Nanobody mutations at the surface of L-dopachrome isomerase

The target, L-dopachrome isomerase: MPVIHTHVSTPLSAEQRERIKTAYGQAITAVPGKSEGWLMCPFESDMPIYFAGDDSKPAAYVEVNVFGSDVPRSAWEQLTQSIMKALNEELGIPNDRTYIRYTATTDWGWNGSNF

The starting nanobody, numbered sequentially like the target: EVQLQASGGGFVQPGGSLRLSCAASGSIASFDAIGWFRQAPGKEREFVSAIVGGSNGISYYADSVKGRFTISRDNSKNTVYLQMNSLRAEDTATYYCAPASGPYTAGGYDYWGQGTQVTVSS

A model of the two together, with the target as the first chain:
């Protein structure tokens, strides 16, 4: 059960959102046992984002949260490449203005229960 | 690649019980969820039950089997079980275990075995 929560300082069209969502659905399979069928992709656009005190250039903050533990570092590395490529290609966001935070936890709720 | 093999089917009278087993050739922890799916002749494959998550996983069921079927998992044996009670003629099908690539969706047909036949008749 994965979440890729994307915050961007740029506008985000419906077509751009669909293409990024599709890229995320393919990318999440790098995490063992994860698939698009369980993936949630929240998007927030037009957000003020200061990086180094500067909001004059595009920026992104992405949170990748997964149910589980012991996620291989190589899975996170592949996600970083795929997510940053998608945000750069679709939105022109530089890689050096994009943060991705990775979290794996077993403290997860779904369908009226906790894991 | 991990393979899943269902077994434990058979012939049973209405109201009877069976326990199906889903044995993995490797670690079942490589999947978020393992589910049971069934297919009657001439019908589409349908979701029966799944268990998702770690050692205390969440179990969930199709409405048609709630209260009669119980899914469980034994990680030490790499096995998922389906206890089927109060069986009815409409439960007659070939039963498959597979990864649940979405909450009610079977994924990765390459993981499927032959399935196991359950026949409920008077």
């Amino acid at each position: 059960m994965p979440v890729i929560h994307t915050h961007v300082s740029t506008p985000l069209s419906a077509e751009q959102r669909e293409r990024i969502k599709t890229a995320y659905g393919q990318a999440i399979t790098a995490v063992p046992g994860k698939s698009e069928g369980w993936l949630m992709c929240p998007f927030e656009s037009d957000m003020p984002i200061y990086f180094a005190g500067d909001d004059s250039k595009p920026a992104a903050y992405v949170e990748v949260n997964v149910f589980g533990s012991d996620v291989p570092r190589s899975a996170w590395e592949q996600l970083t490449q795929s997510i940053m490529k998608a945000l750069n290609e679709e939105l022109g966001i530089p890689n050096d203005r994009t943060y991705i935070r990775y979290t794996a936890t077993t403290d997860w709720g779904w369908n009226g229960s906790n894991f | 690649e991990v393979q899943l093999q269902a077994s434990g089917g058979g012939f049973v009278q209405p109201g009877g019980s069976l326990r199906l087993s889903c044995a993995a050739s490797g670690s079942i922890a490589s999947f978020d969820a393992i589910g049971w799916f069934r297919q009657a002749p001439g019908k589409e494959r349908e979701f029966v039950s799944a268990i998702v998550g770690g050692s205390n996983g969440i179990s969930y069921y199709a409405d048609s089997v709630k209260g009669r079927f119980t899914i469980s998992r034994d990680n030490s044996k790499n096995t998922v079980y389906l206890q089927m009670n109060s069986l009815r003629a409409e439960d007659t099908a070939t039963y498959y275990c597979a990864p649940a690539s979405g909450p009610y969706t079977a994924g990765g047909y390459d993981y499927w075995g032959q399935g196991t036949q359950v026949t409920v008749s008077s």

All structures and binding outcomes here were predicted by computer, and none was measured.

Step 1 made Phe31Asn in the binder's CDR1 and Ser101Asn in CDR3. Phe31 had grazed target Gly33, while Ser101 had formed backbone hydrogen bonds with target Ser35 and Gly37. Predicted affinity was essentially unchanged, and the starting design remained the parent. Both asparagines kept the old contacts, probably because a backbone bond can survive a modest change of side chain.

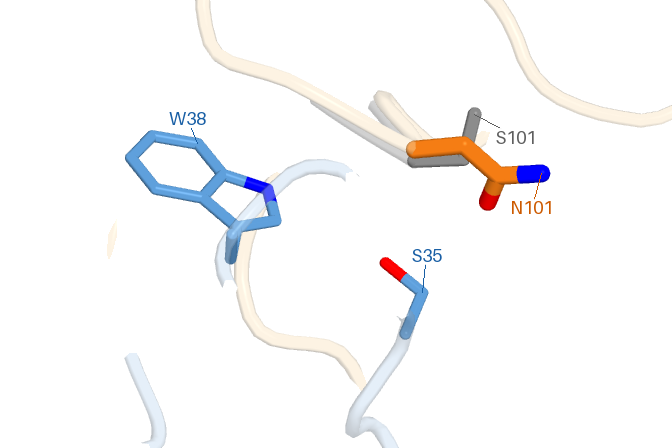
Ser101Asn near target Ser35 and Trp38, with the old side chain gray, the new one orange and the target blue. Only one of the repeated predictions is pictured each time, with dashes for its possible hydrogen bonds; only those that persist from model to model count as bonds in the text.

Step 2 paired Asp32Arg in CDR1 with Ser101Leu. Asp32 had made a salt bridge to target Lys34 and a hydrogen bond to the backbone of target Met1, and Ser101 had bonded to Ser35 and Gly37. Predicted affinity was far lower, and the parent stayed. The variant could not be placed reliably on the target. A long, positive arginine beside Lys34 was a plausible cause, though the leucine may have contributed.

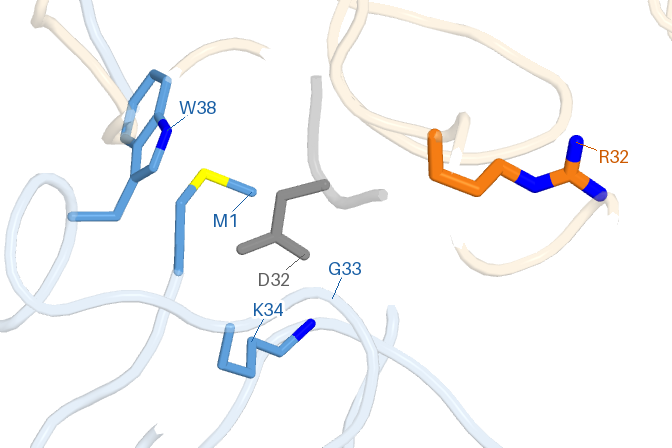
Asp32Arg, laid onto the parent's pose, near target Met1, Gly33, Lys34 and Trp38.

Step 3 introduced Gly53Thr and Gly54Tyr in CDR2, where both glycines had brushed target Phe67 and Phe115. Predicted affinity held about level, so neither was kept. Tyr54 packed against target Phe67 and Thr106, while Thr53 found no lasting contact. Target Trp38 gained the binder's Tyr60 but lost its Ala33 and Val52, so gains and losses may have cancelled.

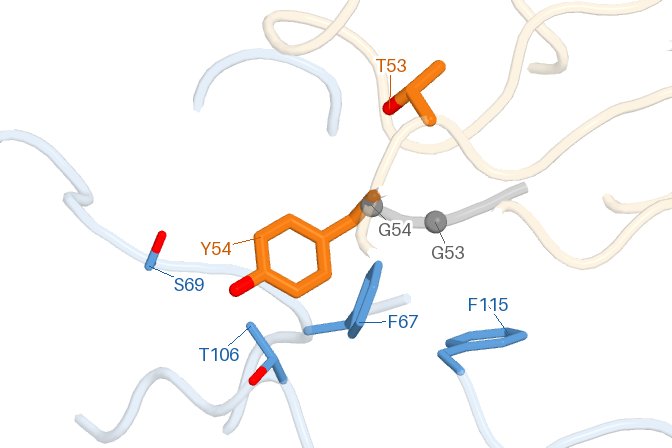
Gly53Thr and Gly54Tyr near target Phe67, Ser69, Thr106 and Phe115.

Step 4 combined Asp32Tyr with Pro103Met in CDR3. The aspartate had engaged target Met1 and Lys34, and the proline had rested against target Trp38 and Trp110. The pair gave much lower predicted affinity and was dropped. No dependable pose emerged. Tyrosine may have crowded the site, or a flexible methionine may have replaced the rigid proline ring poorly.

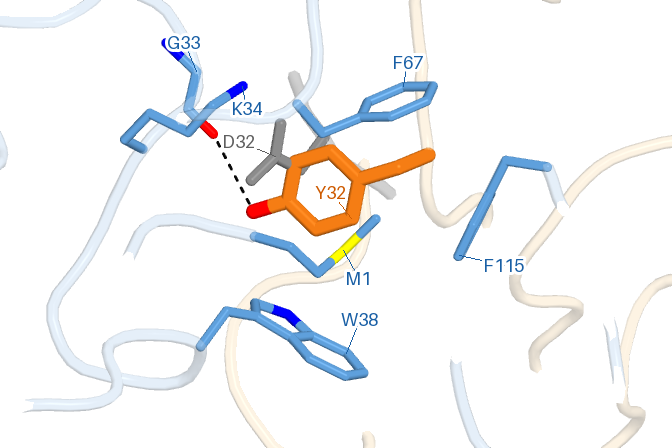
Asp32Tyr near target Met1, Lys34, Trp38 and Phe67.

Step 5 made Asp32Gly, again at the contact with target Met1 and Lys34, and Ile58Pro in CDR2, where isoleucine had packed on target Trp110, Ser113 and Phe115. Predicted affinity stayed about the same, as did the parent. Gly32 made only glancing contacts, and Pro58 kept just Ser113. However, binder Ala29 gained a hydrogen bond to target Ser69, and binder Ser30 bonded to target Pro32 and Lys34. These may have compensated, and the salt bridge appeared dispensable here.

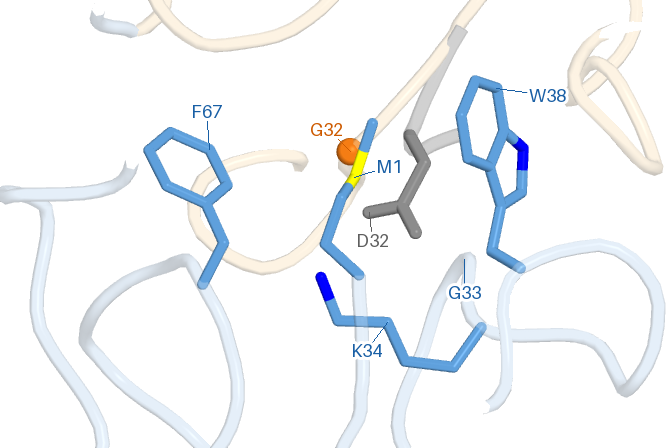
Asp32Gly near target Met1, Gly33, Lys34 and Phe67.

Step 6 changed neighbors in CDR1, with Asp32Trp at the salt bridge to target Lys34 and Ala33Arg where alanine had touched target Trp38. Predicted affinity fell sharply, and the variant was discarded. Its position on the target was uncertain. Every variant with a large residue at binder position 32 had now fared badly, unlike the one with glycine. That suggested limited room, although each carried a second mutation.

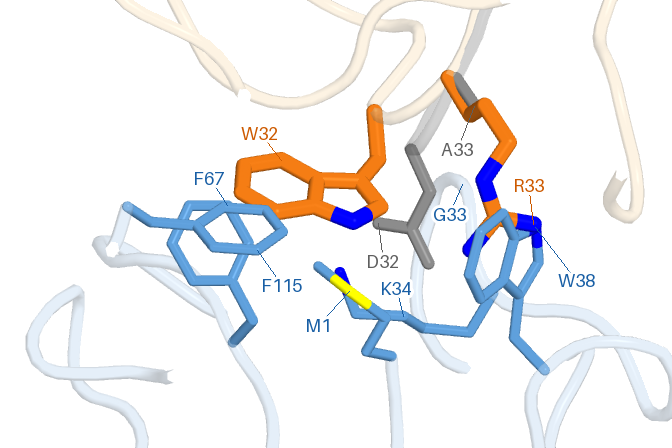
Asp32Trp and Ala33Arg, laid onto the parent's pose, near target Met1, Lys34 and Trp38.

Step 7 made Phe31Asp and, in CDR2, Asn56Lys. Phe31 had only skimmed target Gly33, and Asn56 had no stable contact. Predicted affinity was higher, and this variant became the parent. Asp31 took over the salt bridge to target Lys34, while binder Asp32 lost both Lys34 and Met1. Lys56 lightly touched target Asn114 and Phe115. Since one salt bridge replaced another, the contacts did not clearly explain the gain.

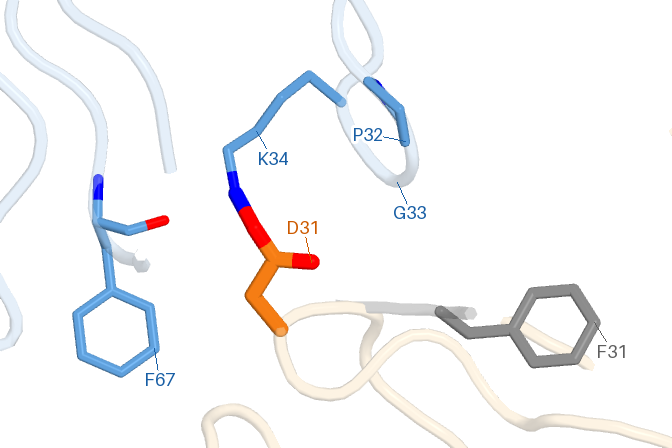
Phe31Asp, with the old binder laid onto the new pose, near target Pro32, Gly33, Lys34 and Phe67.

Step 8 tested Ile58Leu with Tyr109Trp in CDR3. In this parent Ile58 had lain against target Trp110, Ser113, Asn114 and Phe115, while Tyr109 had no consistent contact. Lower predicted affinity left the parent in place. Leu58 kept all of that packing except Asn114, and Trp109 remained off the interface. Such small differences gave no clear cause.

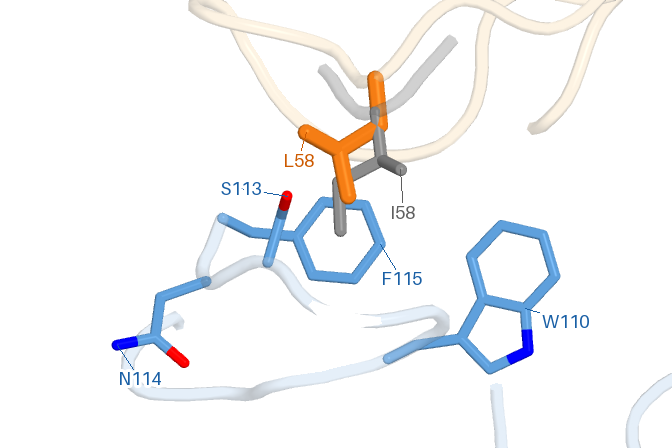
Ile58Leu near target Trp110, Ser113, Asn114 and Phe115.

Step 9 brought together Gly54Leu and Ile58Pro. Gly54 had brushed target Phe67, and Ile58 had covered the patch around target Trp110 and Phe115. Predicted affinity was lower, so both were rejected. Leu54 made no steady contact, and Pro58 reached only Phe115. As in step 5, proline seemed too short to span the patch, but this time CDR1 gained no bonds to offset it.

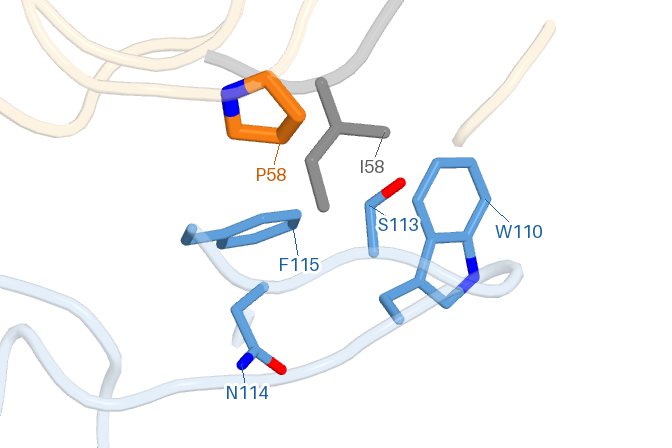
Ile58Pro near target Trp110, Ser113, Asn114 and Phe115.

Step 10 made Val52Met in CDR2 and Gly102Phe in CDR3. Val52 had packed on target Trp38, Trp110 and Phe115, and Gly102 had grazed target Gly37 and Trp38. The result was lower predicted affinity, and the parent stood. Met52 kept valine's partners, and Phe102 reached both tryptophans and bonded to the Gly37 backbone. But the pose shifted: despite some new CDR1 contacts, binder Asp31 lost its salt bridge and Ile58 left target Trp110 and Ser113. The added bulk probably displaced the binder.

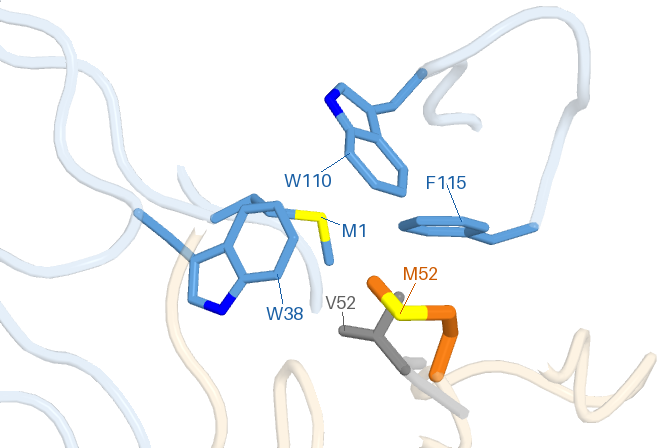
Val52Met near target Met1, Trp38, Trp110 and Phe115.

Step 11 combined Asp31Phe, a reversion at the salt bridge to target Lys34, with Ile58Tyr on the patch around target Trp110. Predicted affinity came out higher, and both mutations passed into the new parent. Tyr58 packed on Trp110, Ser113 and Phe115 and hydrogen-bonded to target Asn111, including its backbone. Phe31 lay against target Gly33, and binder Asp32 returned to Met1 and Lys34, although binder Val52 lost both tryptophans. Tyrosine plausibly suited an aromatic patch with a polar edge, but the CDR1 changes could also have helped.

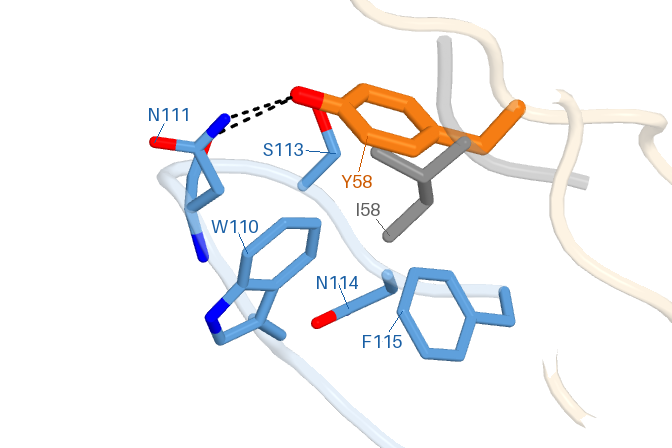
Ile58Tyr near target Trp110, Asn111, Ser113 and Phe115.

Step 12 made Tyr58Leu and, in CDR3, Ala100Val. Tyr58 had supplied that packing and the bonds to target Asn111, and Ala100 had bonded through its backbone to target Trp38. With higher predicted affinity, this variant replaced the parent. Leu58 kept the packing without the hydrogen bonds, and Val100 kept the bond to Trp38. In CDR1, Ser27 gained a hydrogen bond to target Asp70, while Ala29 packed on Asp70 and bonded to target Ser69. The gain may have come from this reseating. Leu58 had appeared in a weaker variant in step 8, so its value could not be separated from its context.

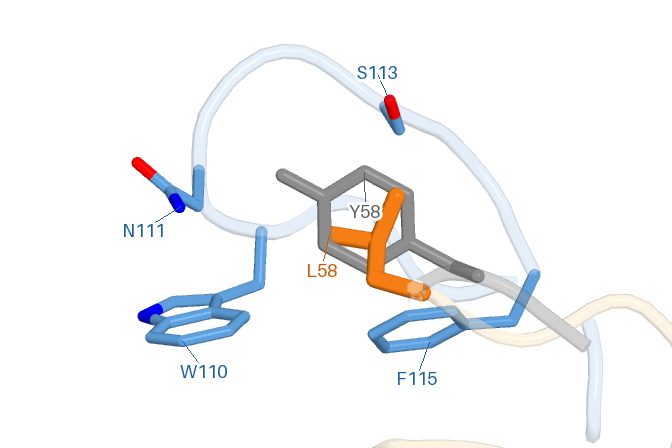
Tyr58Leu near target Trp110, Asn111, Ser113 and Phe115.

Step 13 paired Phe31Trp with Gly102Asn. Phe31 had packed on target Pro32 and Gly33, and Gly102 had lightly touched target Ser35, Gly37 and Trp38. Predicted affinity was lower, and neither was retained. Trp31 added no partners, and Asn102 pressed on Gly37. Binder Ser101 lost its bond to Gly37, and binder Ser27 its bond to Asp70. Together with step 10, this suggested that a side chain at position 102 disturbed the close approach of CDR3.

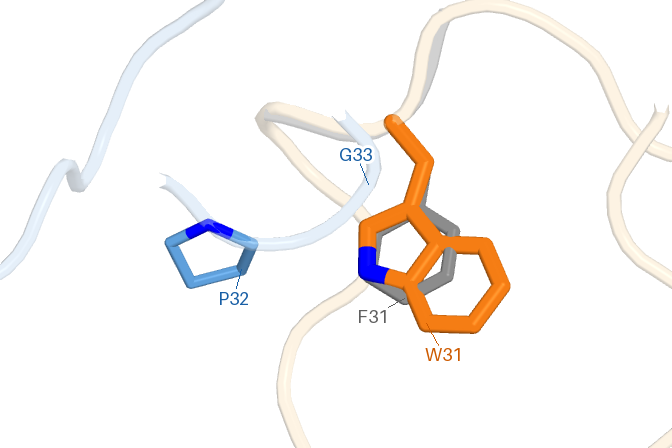
Phe31Trp near target Pro32 and Gly33.

Step 14 introduced Ser30Tyr in CDR1 and Gly57Leu in CDR2. Ser30 had hydrogen-bonded to target Pro32, Lys34 and Ser69, whereas Gly57 had merely brushed target Phe115. Predicted affinity dropped a long way, and the parent was kept. Tyr30 only packed on Pro32, Leu57 found no stable partner, and binder Ser27 and Ala29 lost their hold on target Ser69 and Asp70. A ring was probably too large for serine's place between these target loops, though losing the glycine may also have mattered.

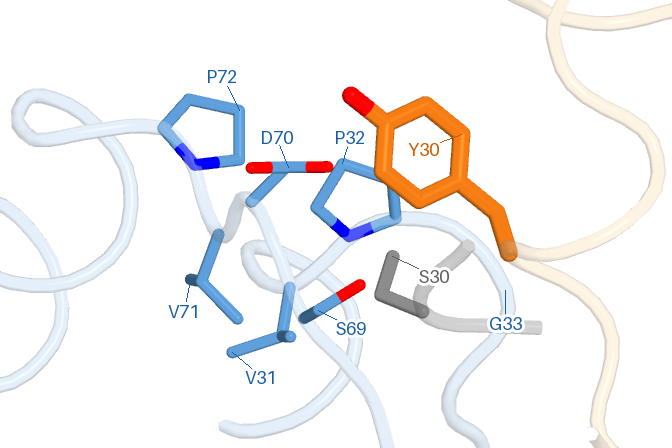
Ser30Tyr near target Pro32, Gly33, Ser69 and Asp70.

Step 15 made Gly54Phe and Pro103Arg. Gly54 had skimmed target Phe67 and Phe115, and Pro103 had packed on target Trp38 and Trp110. Far lower predicted affinity ruled the pair out. Phe54 packed on Phe67, but Arg103 made no lasting contact, and Ser27 and Ala29 in CDR1 again came away from the target. An aromatic residue at position 54 had been tolerated in step 3, so the lost proline was the likelier cause.

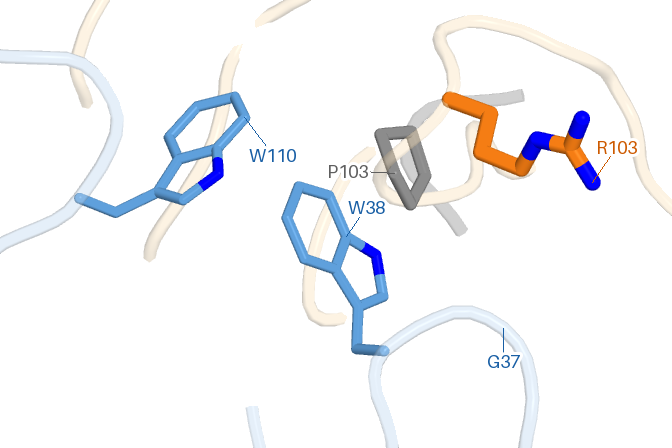
Pro103Arg near target Gly37, Trp38 and Trp110.

Step 16 made Gly53Lys and Gly57His in CDR2. Both glycines had lightly touched target Phe115, and Gly53 had also brushed target Met1 and Phe67. Predicted affinity was much lower, and the parent remained. Lys53 barely reached Phe67, and His57 had no steady partner. Binder Val52 and Lys56 gained packing on Phe115, but Ser27 and Ala29 lost target Ser69 and Asp70. Replacing flexible glycines may have reshaped CDR2 and moved the binder.

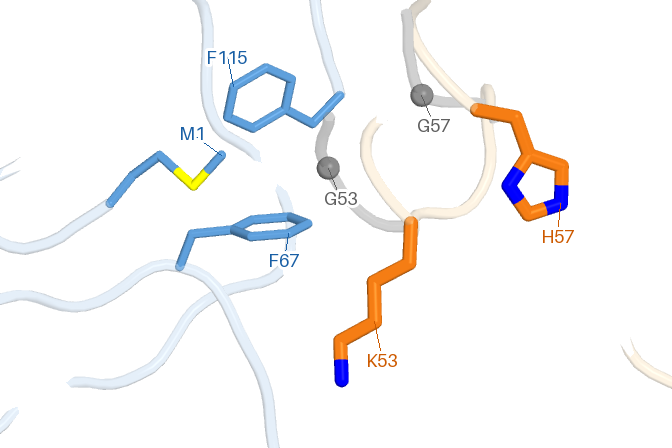
Gly53Lys and Gly57His near target Met1, Phe67 and Phe115.

The best design came from step 12 and carried Asn56Lys, Ile58Leu and Ala100Val. Its interface was modelled with confidence, and its predicted affinity was far higher than that of the starting nanobody.

Its sequence: EVQLQASGGGFVQPGGSLRLSCAASGSIASFDAIGWFRQAPGKEREFVSAIVGGSKGLSYYADSVKGRFTISRDNSKNTVYLQMNSLRAEDTATYYCAPVSGPYTAGGYDYWGQGTQVTVSS

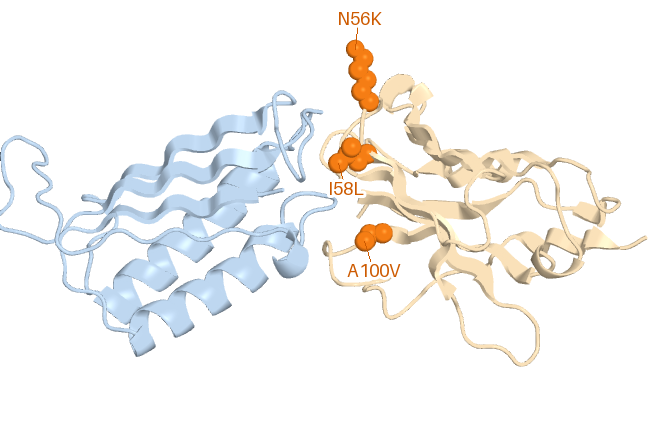
The final complex, with the target pale blue, the binder pale orange and the side chains that differ from the start as orange spheres.

The predictions favored hydrophobic cover for target Trp38, Trp110 and Phe115, supplied by binder Ala33, Val52, Pro103, Tyr60 and a residue at position 58 long enough to span its patch, such as leucine or tyrosine. They also favored a close CDR3, with positions 100 and 101 bonding through their backbones to target Ser35, Gly37 and Trp38. In CDR1, the small residues Ser27, Ala29 and Ser30 held the target loops around Pro32 and Ser69 to Asp70, while Asp32 met target Met1 and Lys34.

The predictions disfavored variants with bulk at binder positions 30, 32 or 33, a side chain in place of Gly57 or Gly102, or a replacement for Pro103. Because mutations always came in pairs, these preferences remained inferences about each position.